Designing a nanobody against a Salmonella LacI family regulator

The target is a LacI family transcriptional regulator from Salmonella enterica I, possibly a single domain of it: MDLTPTPLDMLVGFSHEKVGQATGEYLLSKGYRRPGLLWTADRRAAQRKQGLCSVLQRHAIHAVPQVDVPLPASLSLGRSGLSQLFDEGTFDVIVCSSDTLAQGAMMEAESRGCASRMI

The starting nanobody, numbered sequentially along its chain, is: QVQLVESGGRLVQTGGSLRLSCAASGDTSSIVVFGWFRQAPGKEREFVAAIRRRNGYRYYADSVAGRFTISRDNAKNTVALQMNSLKPEDTAIYYCAASRSPGSYDDFAYWGQGTQVTVSS

The predicted pose of the binder on its target:
Amino acid sequence: MDLTPTPLDMLVGFSHEKVGQATGEYLLSKGYRRPGLLWTADRRAAQRKQGLCSVLQRHAIHAVPQVDVPLPASLSLGRSGLSQLFDEGTFDVIVCSSDTLAQGAMMEAESRGCASRMI
Amino acid sequence: QVQLVESGGRLVQTGGSLRLSCAASGDTSSIVVFGWFRQAPGKEREFVAAIRRRNGYRYYADSVAGRFTISRDNAKNTVALQMNSLKPEDTAIYYCAASRSPGSYDDFAYWGQGTQVTVSS
């Protein structure tokens, strides 16, 4: 739920970039080293990706494979996006910017018999 | 077996621009990522930019984002780094690098000899 349509000065501490940073720190704390990103093309998701990738870069994880999909998110974009992502490499975790993409991606992973973890 | 040769490094003034080039030769068909790194005297080598071969996705270090652009010329099998709005802190030896490892993020196994970029005030 978005309480405001634009960032408030008083909410800078809850920025989407910082949420992304926390996600990156979480992935590293769990031992994931080969993430792939399946991401929507909206501004808030982009801020989260920037935060996530900044943490990964500080830990020498560069050039993280990723696929950006157009809005609105859909199950079919989740499926096709994961398929494109698998063309880029192998992964120990897939991070999705929305639950809808994650659901579509899990359907595609299941049809392929993949063991990759979705977050 | 992959060989990488950088060119284009030189002395430029603050605020200037410079284009580096990296020619890739040998068995390049399995390269997944091309990258640029740099190392200033007395400092650790740092990531600058990367481009994925297959989908063309581009990556930049925060310190260069908006000023540098990585690109690839498929016909010439070259990777370029366009550097704009140069600052004295961009002074370094710039290295072209490549990885064959799908999904591997720190396995830049192939490195050029480097090209010196010097930015004066």
């Amino acid at each position: 739920m978005d309480l405001t349509p634009t960032p408030l000065d008083m909410l800078v501490g809850f920025s989407h970039e910082k949420v992304g940073q926390a996600t990156g720190e979480y992935l590293l704390s769990k031992g994931y080293r080969r993430p792939g990103l399946l991401w929507t093309a909206d501004r808030r998701a982009a801020q989260r990706k920037q935060g996530l990738c900044s943490v990964l870069q500080r830990h020498a994880i560069h050039a993280v494979p990723q696929v950006d999909v157009p809005l609105p998110a859909s199950l079919s974009l989740g499926r096709s996006g994961l398929s494109q992502l698998f063309d880029e490499g192998t992964f120990d975790v897939i991070v999705c910017s929305s639950d809808t993409l994650a659901q579509g991606a899990m359907m595609e992973a299941e049809s392929r018999g993949c063991a990759s973890r979705m977050i | 077996q992959v060989q990488l040769v950088e060119s284009g490094g030189r002395l430029v003034q603050t605020g200037g621009s410079l284009r580096l080039s990296c020619a890739a030769s040998g068995d390049t068909s399995s390269i997944v990522v091309f990258g640029w790194f740099r190392q200033a005297p007395g400092k650790e080598r740092e990531f600058v930019a990367a481009i994925r071969r297959r989908n063309g996705y581009r990556y930049y270090a925060d310190s260069v984002a908006g000023r540098f652009t990585i690109s690839r010329d498929n016909a010439k099998n070259t990777v370029a780094l366009q550097m704009n709005s140069l600052k004295p802190e961009d002074t370094a030896i710039y290295y072209c690098a490549a990885s064959r490892s799908p999904g591997s993020y720190d396995d830049f196994a192939y490195w050029g000899q480097g090209t010196q970029v010097t930015v004066s005030s």

All structures and binding effects here are computed, and would need experiments to confirm them.

What happens with Y57A, when the binder's Y57 in CDR2 hydrogen-bonds to target K49, Q66 and D68 and lies against the latter two? The variant is predicted to bind worse. Alanine keeps no stable contact, and binder N55 loses hydrogen bonds to Q66 and E88. This position probably needs a long, polar side chain to reach the target.

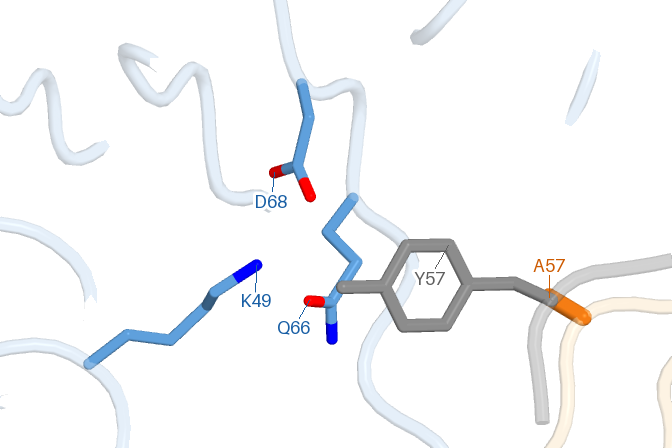
Y57A beside target K49, Q66 and D68, with the old side chain gray, the new one orange and target residues blue. Here and below, any dashes link polar atoms that lie close in one sampled model; the discussion ignores those that don't recur across predictions.

How does Y59W/G103T fare? Binder Y59 rests on target A63 and V64 and hydrogen-bonds to the V64 backbone, while G103 in CDR3 grazes target R34, G89 and T90. By the model, this variant is far less likely to bind. It has no reliable placement on the target. Both residues grow, so crowding is plausible, but either could be responsible.

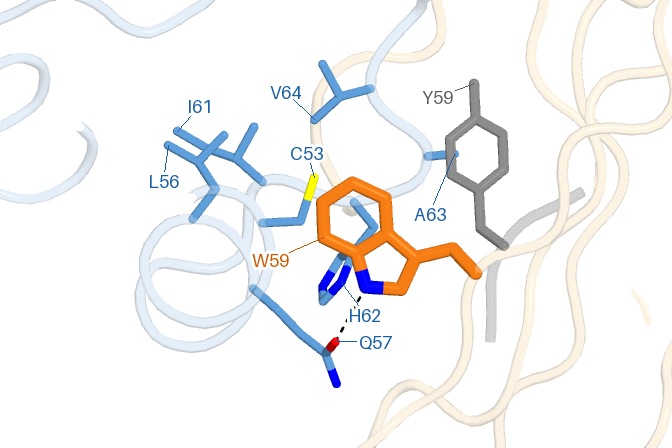
Y59W near target Q57, I61, H62, A63 and V64.

What about Y57R/Y105D, which replaces the tyrosine at target K49, Q66 and D68 and a CDR3 tyrosine lying against target R34 and P65? The pair is predicted to bind better and becomes the running best. R57 still hydrogen-bonds to Q66 and forms a salt bridge with D68, despite the like charge of K49 nearby. D105 pairs with R34, and binder R54 gains a salt bridge to E88, although N55 loses hydrogen bonds. Matching charges probably helps, but the credit cannot be divided between the substitutions.

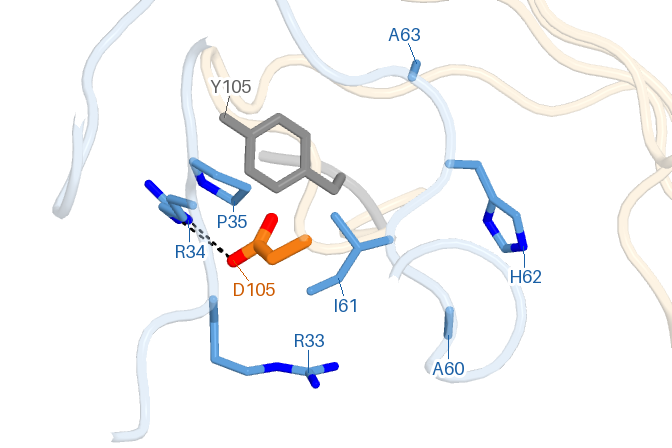
Y105D near target R33, R34, A60 and H62.

Can V33K, in CDR1, take over from a valine that sits against target A63? The variant is predicted to bind far worse than the running best. Lysine finds no lasting partner, and binder R52 and R54 lose contacts with target E88. A long, charged residue facing a methyl group may unsettle those neighbouring arginines.

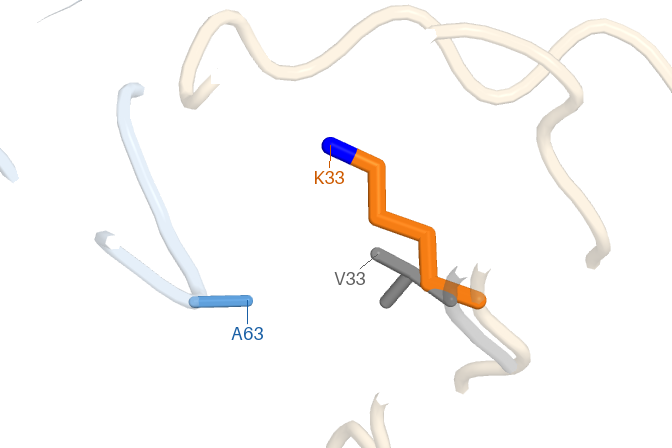
V33K opposite target A63.

What does Y59R/G103K do, with binder Y59 now lying along target H62, A63 and V64, and G103 brushing R34 and T90? Binding becomes far less likely, by the model. No dependable complex emerges. Lysine could be repelled by target R34, and arginine may be a poor substitute for the flat ring, but the effects cannot be separated.

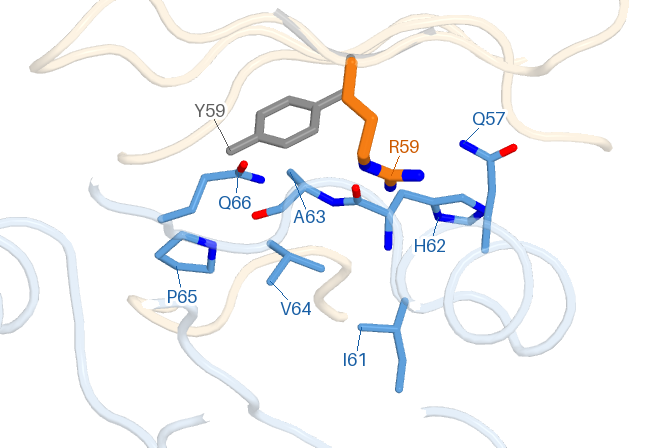
Y59R, laid onto the earlier design's pose, near target H62, A63 and V64.

How does D105L/D106T compare in CDR3, where D105 has a salt bridge to target R34, and D106 touches A60 and hydrogen-bonds to H62? It is predicted to bind far worse. The model cannot place it with confidence. Removing both negative charges beside target R33 and R34 likely costs the loop its attraction to this basic patch.

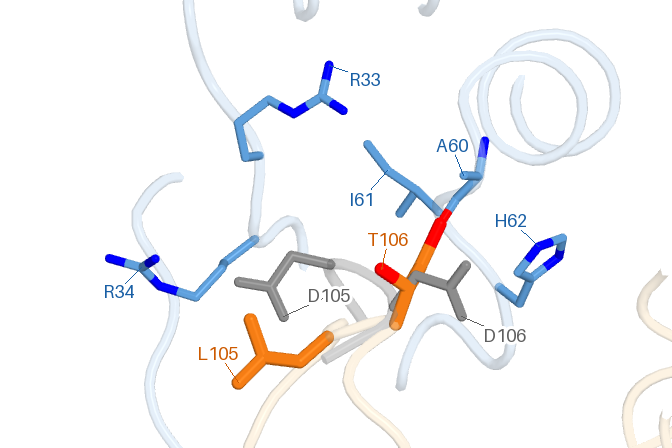
D105L/D106T near target R33, R34, A60 and H62.

What follows from A50V, at a CDR2 alanine that only skims target A63? The prediction is for far worse binding. No trustworthy pose is found, and such a faint original contact explains little. There may simply be no room for a branched side chain.

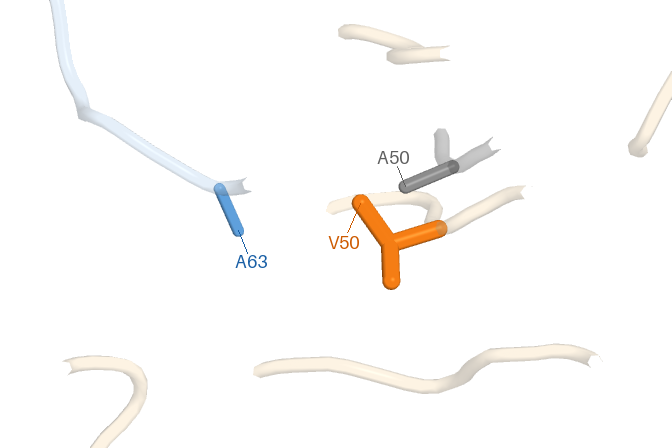
A50V opposite target A63.

And A50P, at the same light contact with target A63? This variant is far less likely to bind, by the model, and its position on the target is also uncertain. Proline adds bulk and removes a backbone NH, so it may disturb the nanobody's own strand.

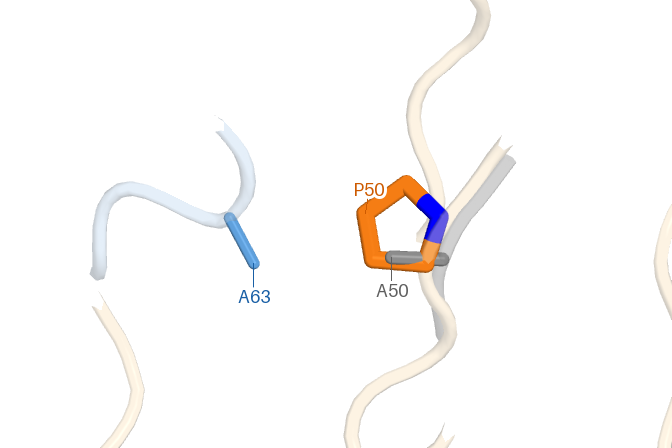
A50P, laid onto the earlier design's pose, opposite target A63.

What comes of S104A, which removes the hydroxyl from a CDR3 serine resting on target V64? It is predicted to bind better, and joins Y57R/Y105D in the running best. A104 itself only brushes target R33, A60 and I61, but the surrounding contacts shift. Binder P102 meets F91, G103 makes a backbone-to-backbone hydrogen bond with A63, and D105 bonds to the H62 backbone. Binder V33 loses A63 and R54 loses E88. A small, nonpolar residue seems to let CDR3 settle more snugly.

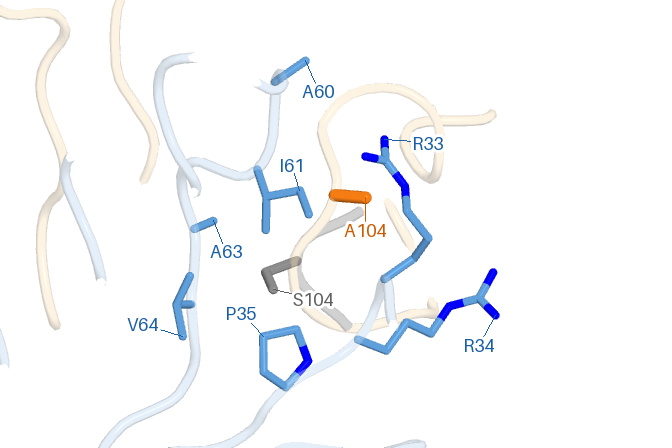
S104A among target R33, A60, I61 and V64.

Where does G103F/A104N lead, given that G103 backbone bond to target A63 and A104's light touch on R33, A60 and I61? The variant is predicted to bind far worse. F103 reaches target R34, P65, T90 and F91, and binder Y60 gains a hydrogen bond to Q57. However, the A63 bond disappears, N104 holds nothing steadily, and binder P102 leaves P65 and F91. The phenyl ring may displace the proline, though asparagine could also contribute.

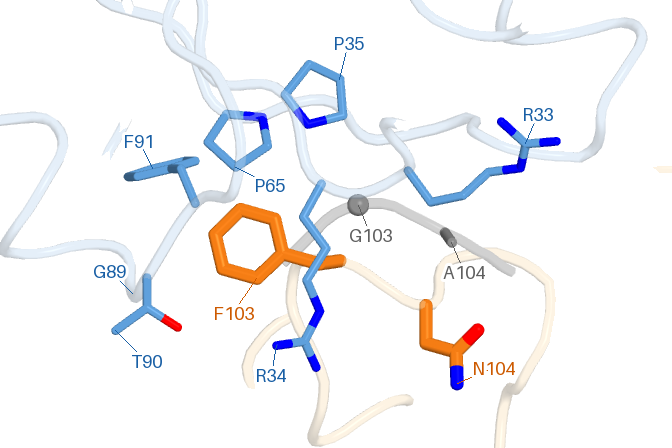
G103F/A104N near target R33, R34, P65, T90 and F91.

What does A104V alone do at that loose contact with target R33, A60 and I61? By the model, it makes binding far less likely. Valine presses against R33 and I61, while binder P102 loses P65 and F91, and D106 loses its salt bridge to R33. The extra bulk probably levers the loop out of position.

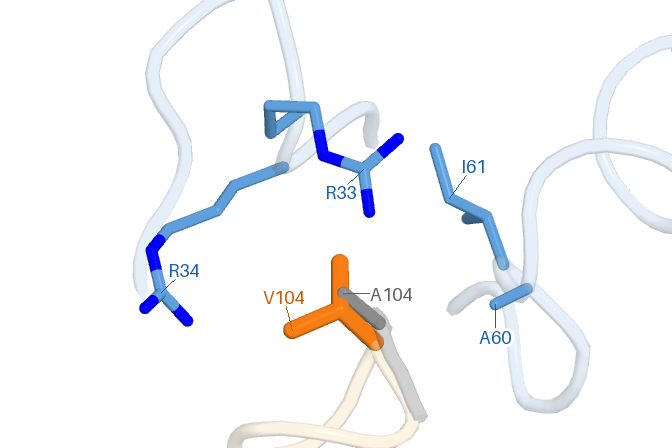
A104V beside target R33, A60 and I61.

Consider Y59F/D106T: what happens when the tyrosine bonded to the target's V64 backbone and the aspartate paired with target R33 change together? Predicted binding is far worse. F59 still lies on A63 and V64 but has no hydroxyl for the hydrogen bond, and T106 makes no persistent contact. Binder G103 and D105 also lose backbone bonds to A63 and H62, respectively. Each substitution removes a polar anchor, and either might account for the drop.

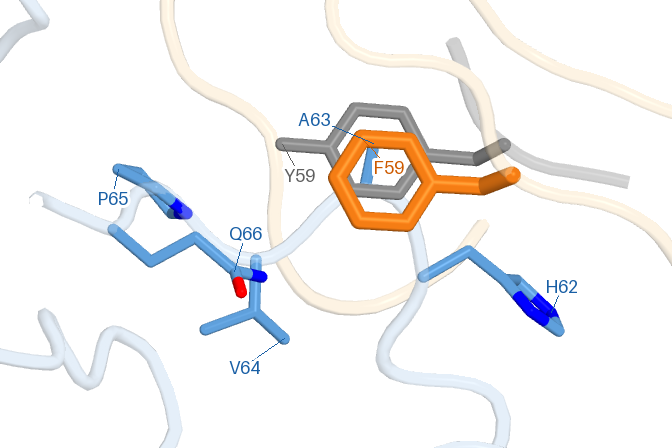
Y59F beside target H62, A63 and V64.

How does the design respond to R57N/G103V, replacing the arginine that holds target Q66 and D68 and the glycine bonded to A63? It is far less likely to bind, by the model. N57 bonds to the Q66 backbone but loses D68, and V103 touches R34 without the A63 bond. Binder P102 loses F91, although V33 and N55 regain contacts with A63 and E88. Shorter reach at 57 and crowding at 103 are both possible causes.

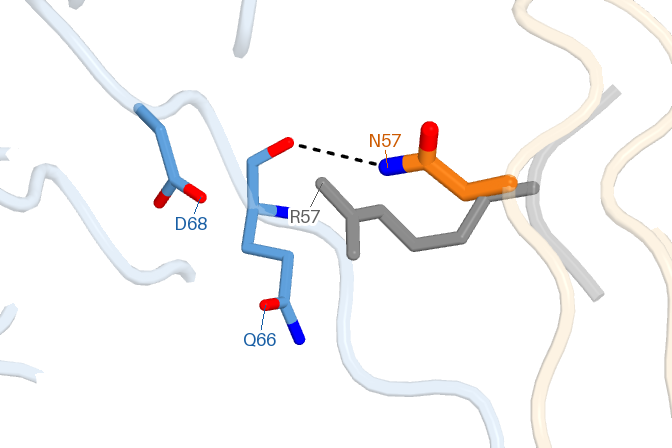
R57N beside target Q66 and D68.

What is the effect of Y59M on its own, where tyrosine spans target H62, A63 and V64 and bonds to the V64 backbone? The variant is predicted to bind far worse. Methionine retains only A63. This isolated change suggests that a greasy side chain is insufficient, and that the site favors tyrosine's combination of ring and hydroxyl.

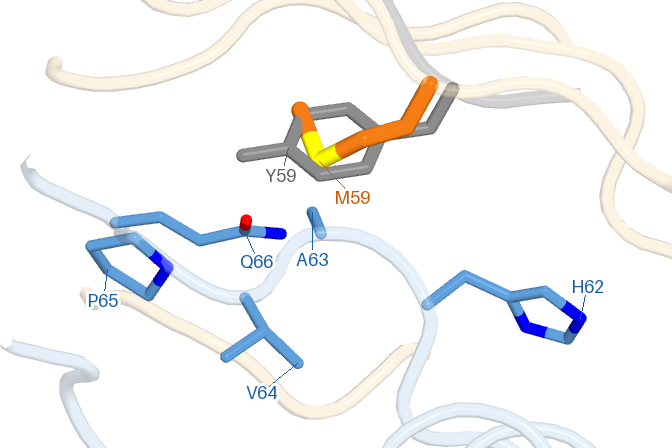
Y59M beside target H62, A63 and V64.

How does P102L behave, at a CDR3 proline nestled against target P65 and F91? Binding is far less likely, by the model. Leucine keeps P65 but loses F91, and binder R52 loses its contact with P65 and its hydrogen bond to the A63 backbone. Proline's compact, rigid ring probably shapes the loop and leaves space for R52.

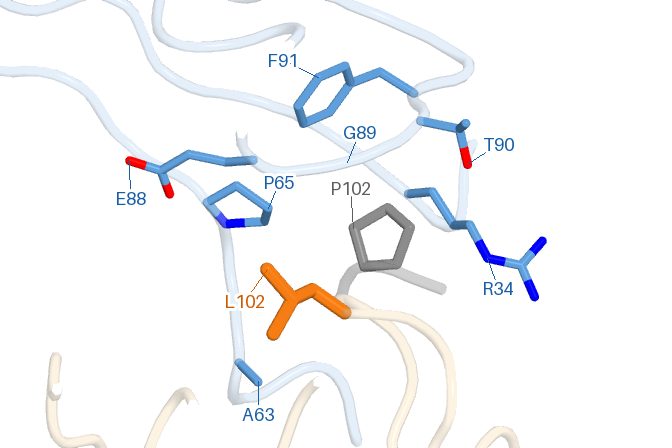
P102L near target A63, P65 and F91.

What about A104M, putting a flexible side chain where alanine grazes target R33, A60 and I61? This is predicted to bind far worse. Methionine lies against R33 and I61, but binder G103 switches its backbone bond from A63 to H62, D105 loses its bond to the H62 backbone, and P102 loses F91. As with valine, a larger residue appears to shift the loop.

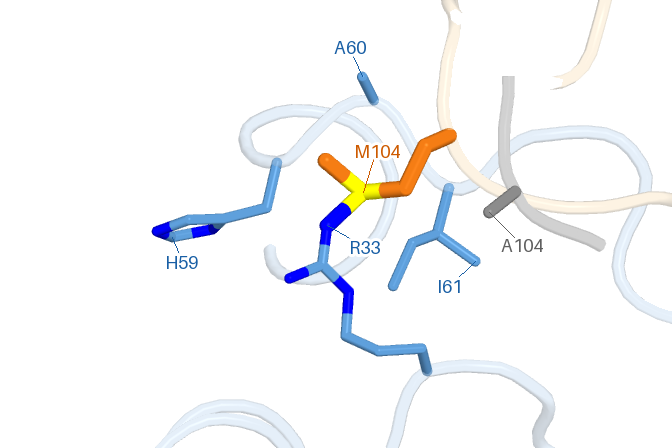
A104M beside target R33, A60 and I61.

What happens with N55D/D105E, when binder N55 lightly touches target Q66 and E88, and D105 now rests on and hydrogen-bonds to A60 and H62? The model rates this variant far less likely to bind. D55 brings negative charge close to E88, and E105 keeps only the backbone bond to A60. Repulsion and an overlong side chain could each contribute.

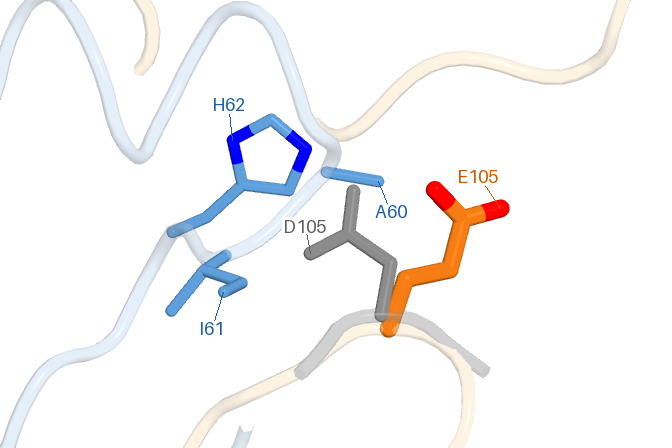
D105E beside target A60, I61 and H62.

The best design overall carries Y57R/S104A/Y105D. It is predicted to bind far better than the start, with a confidently modelled interface: QVQLVESGGRLVQTGGSLRLSCAASGDTSSIVVFGWFRQAPGKEREFVAAIRRRNGRRYYADSVAGRFTISRDNAKNTVALQMNSLKPEDTAIYYCAASRSPGADDDFAYWGQGTQVTVSS

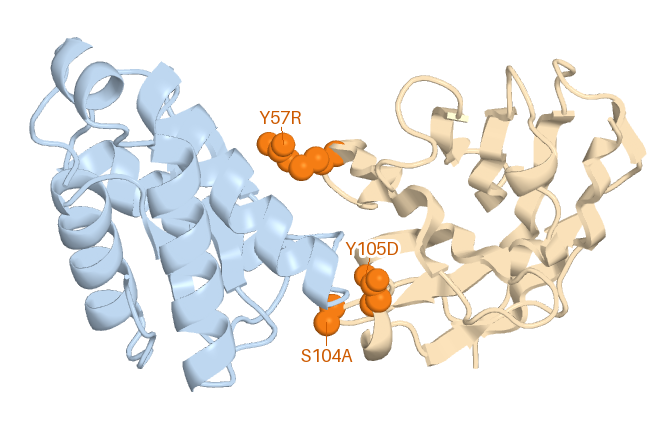
The whole final complex, with the target pale blue, the binder pale orange and side chains that differ from the start as orange spheres.

So what does this target want? The predictions favor a binder that fits closely along the target's A60 to P65 loop and complements the charges on either side. In CDR2, arginines at 52, 54 and 57 meet target E88, D87 and D68, though only 57 was varied. In CDR3, aspartates at 106 and 107 meet target R33 and R34, while D105 hydrogen-bonds to A60 and H62. Between them, binder F47 lies on H62, and tyrosine at 59 supplies both a ring and a hydrogen bond to the V64 backbone.

The predictions also favor a compact CDR3, with proline at 102 against target P65 and F91, alanine at 104, and probably glycine at 103, which was only changed alongside other positions. They argue against enlarging binder positions 50 or 104, placing lysine at 33, shortening 57 or replacing Y59, and, less certainly, against removing the CDR3 acids or adding one near target E88. New side-chain contacts in CDR3 seem a poor trade when they cost the loop its backbone hydrogen bonds.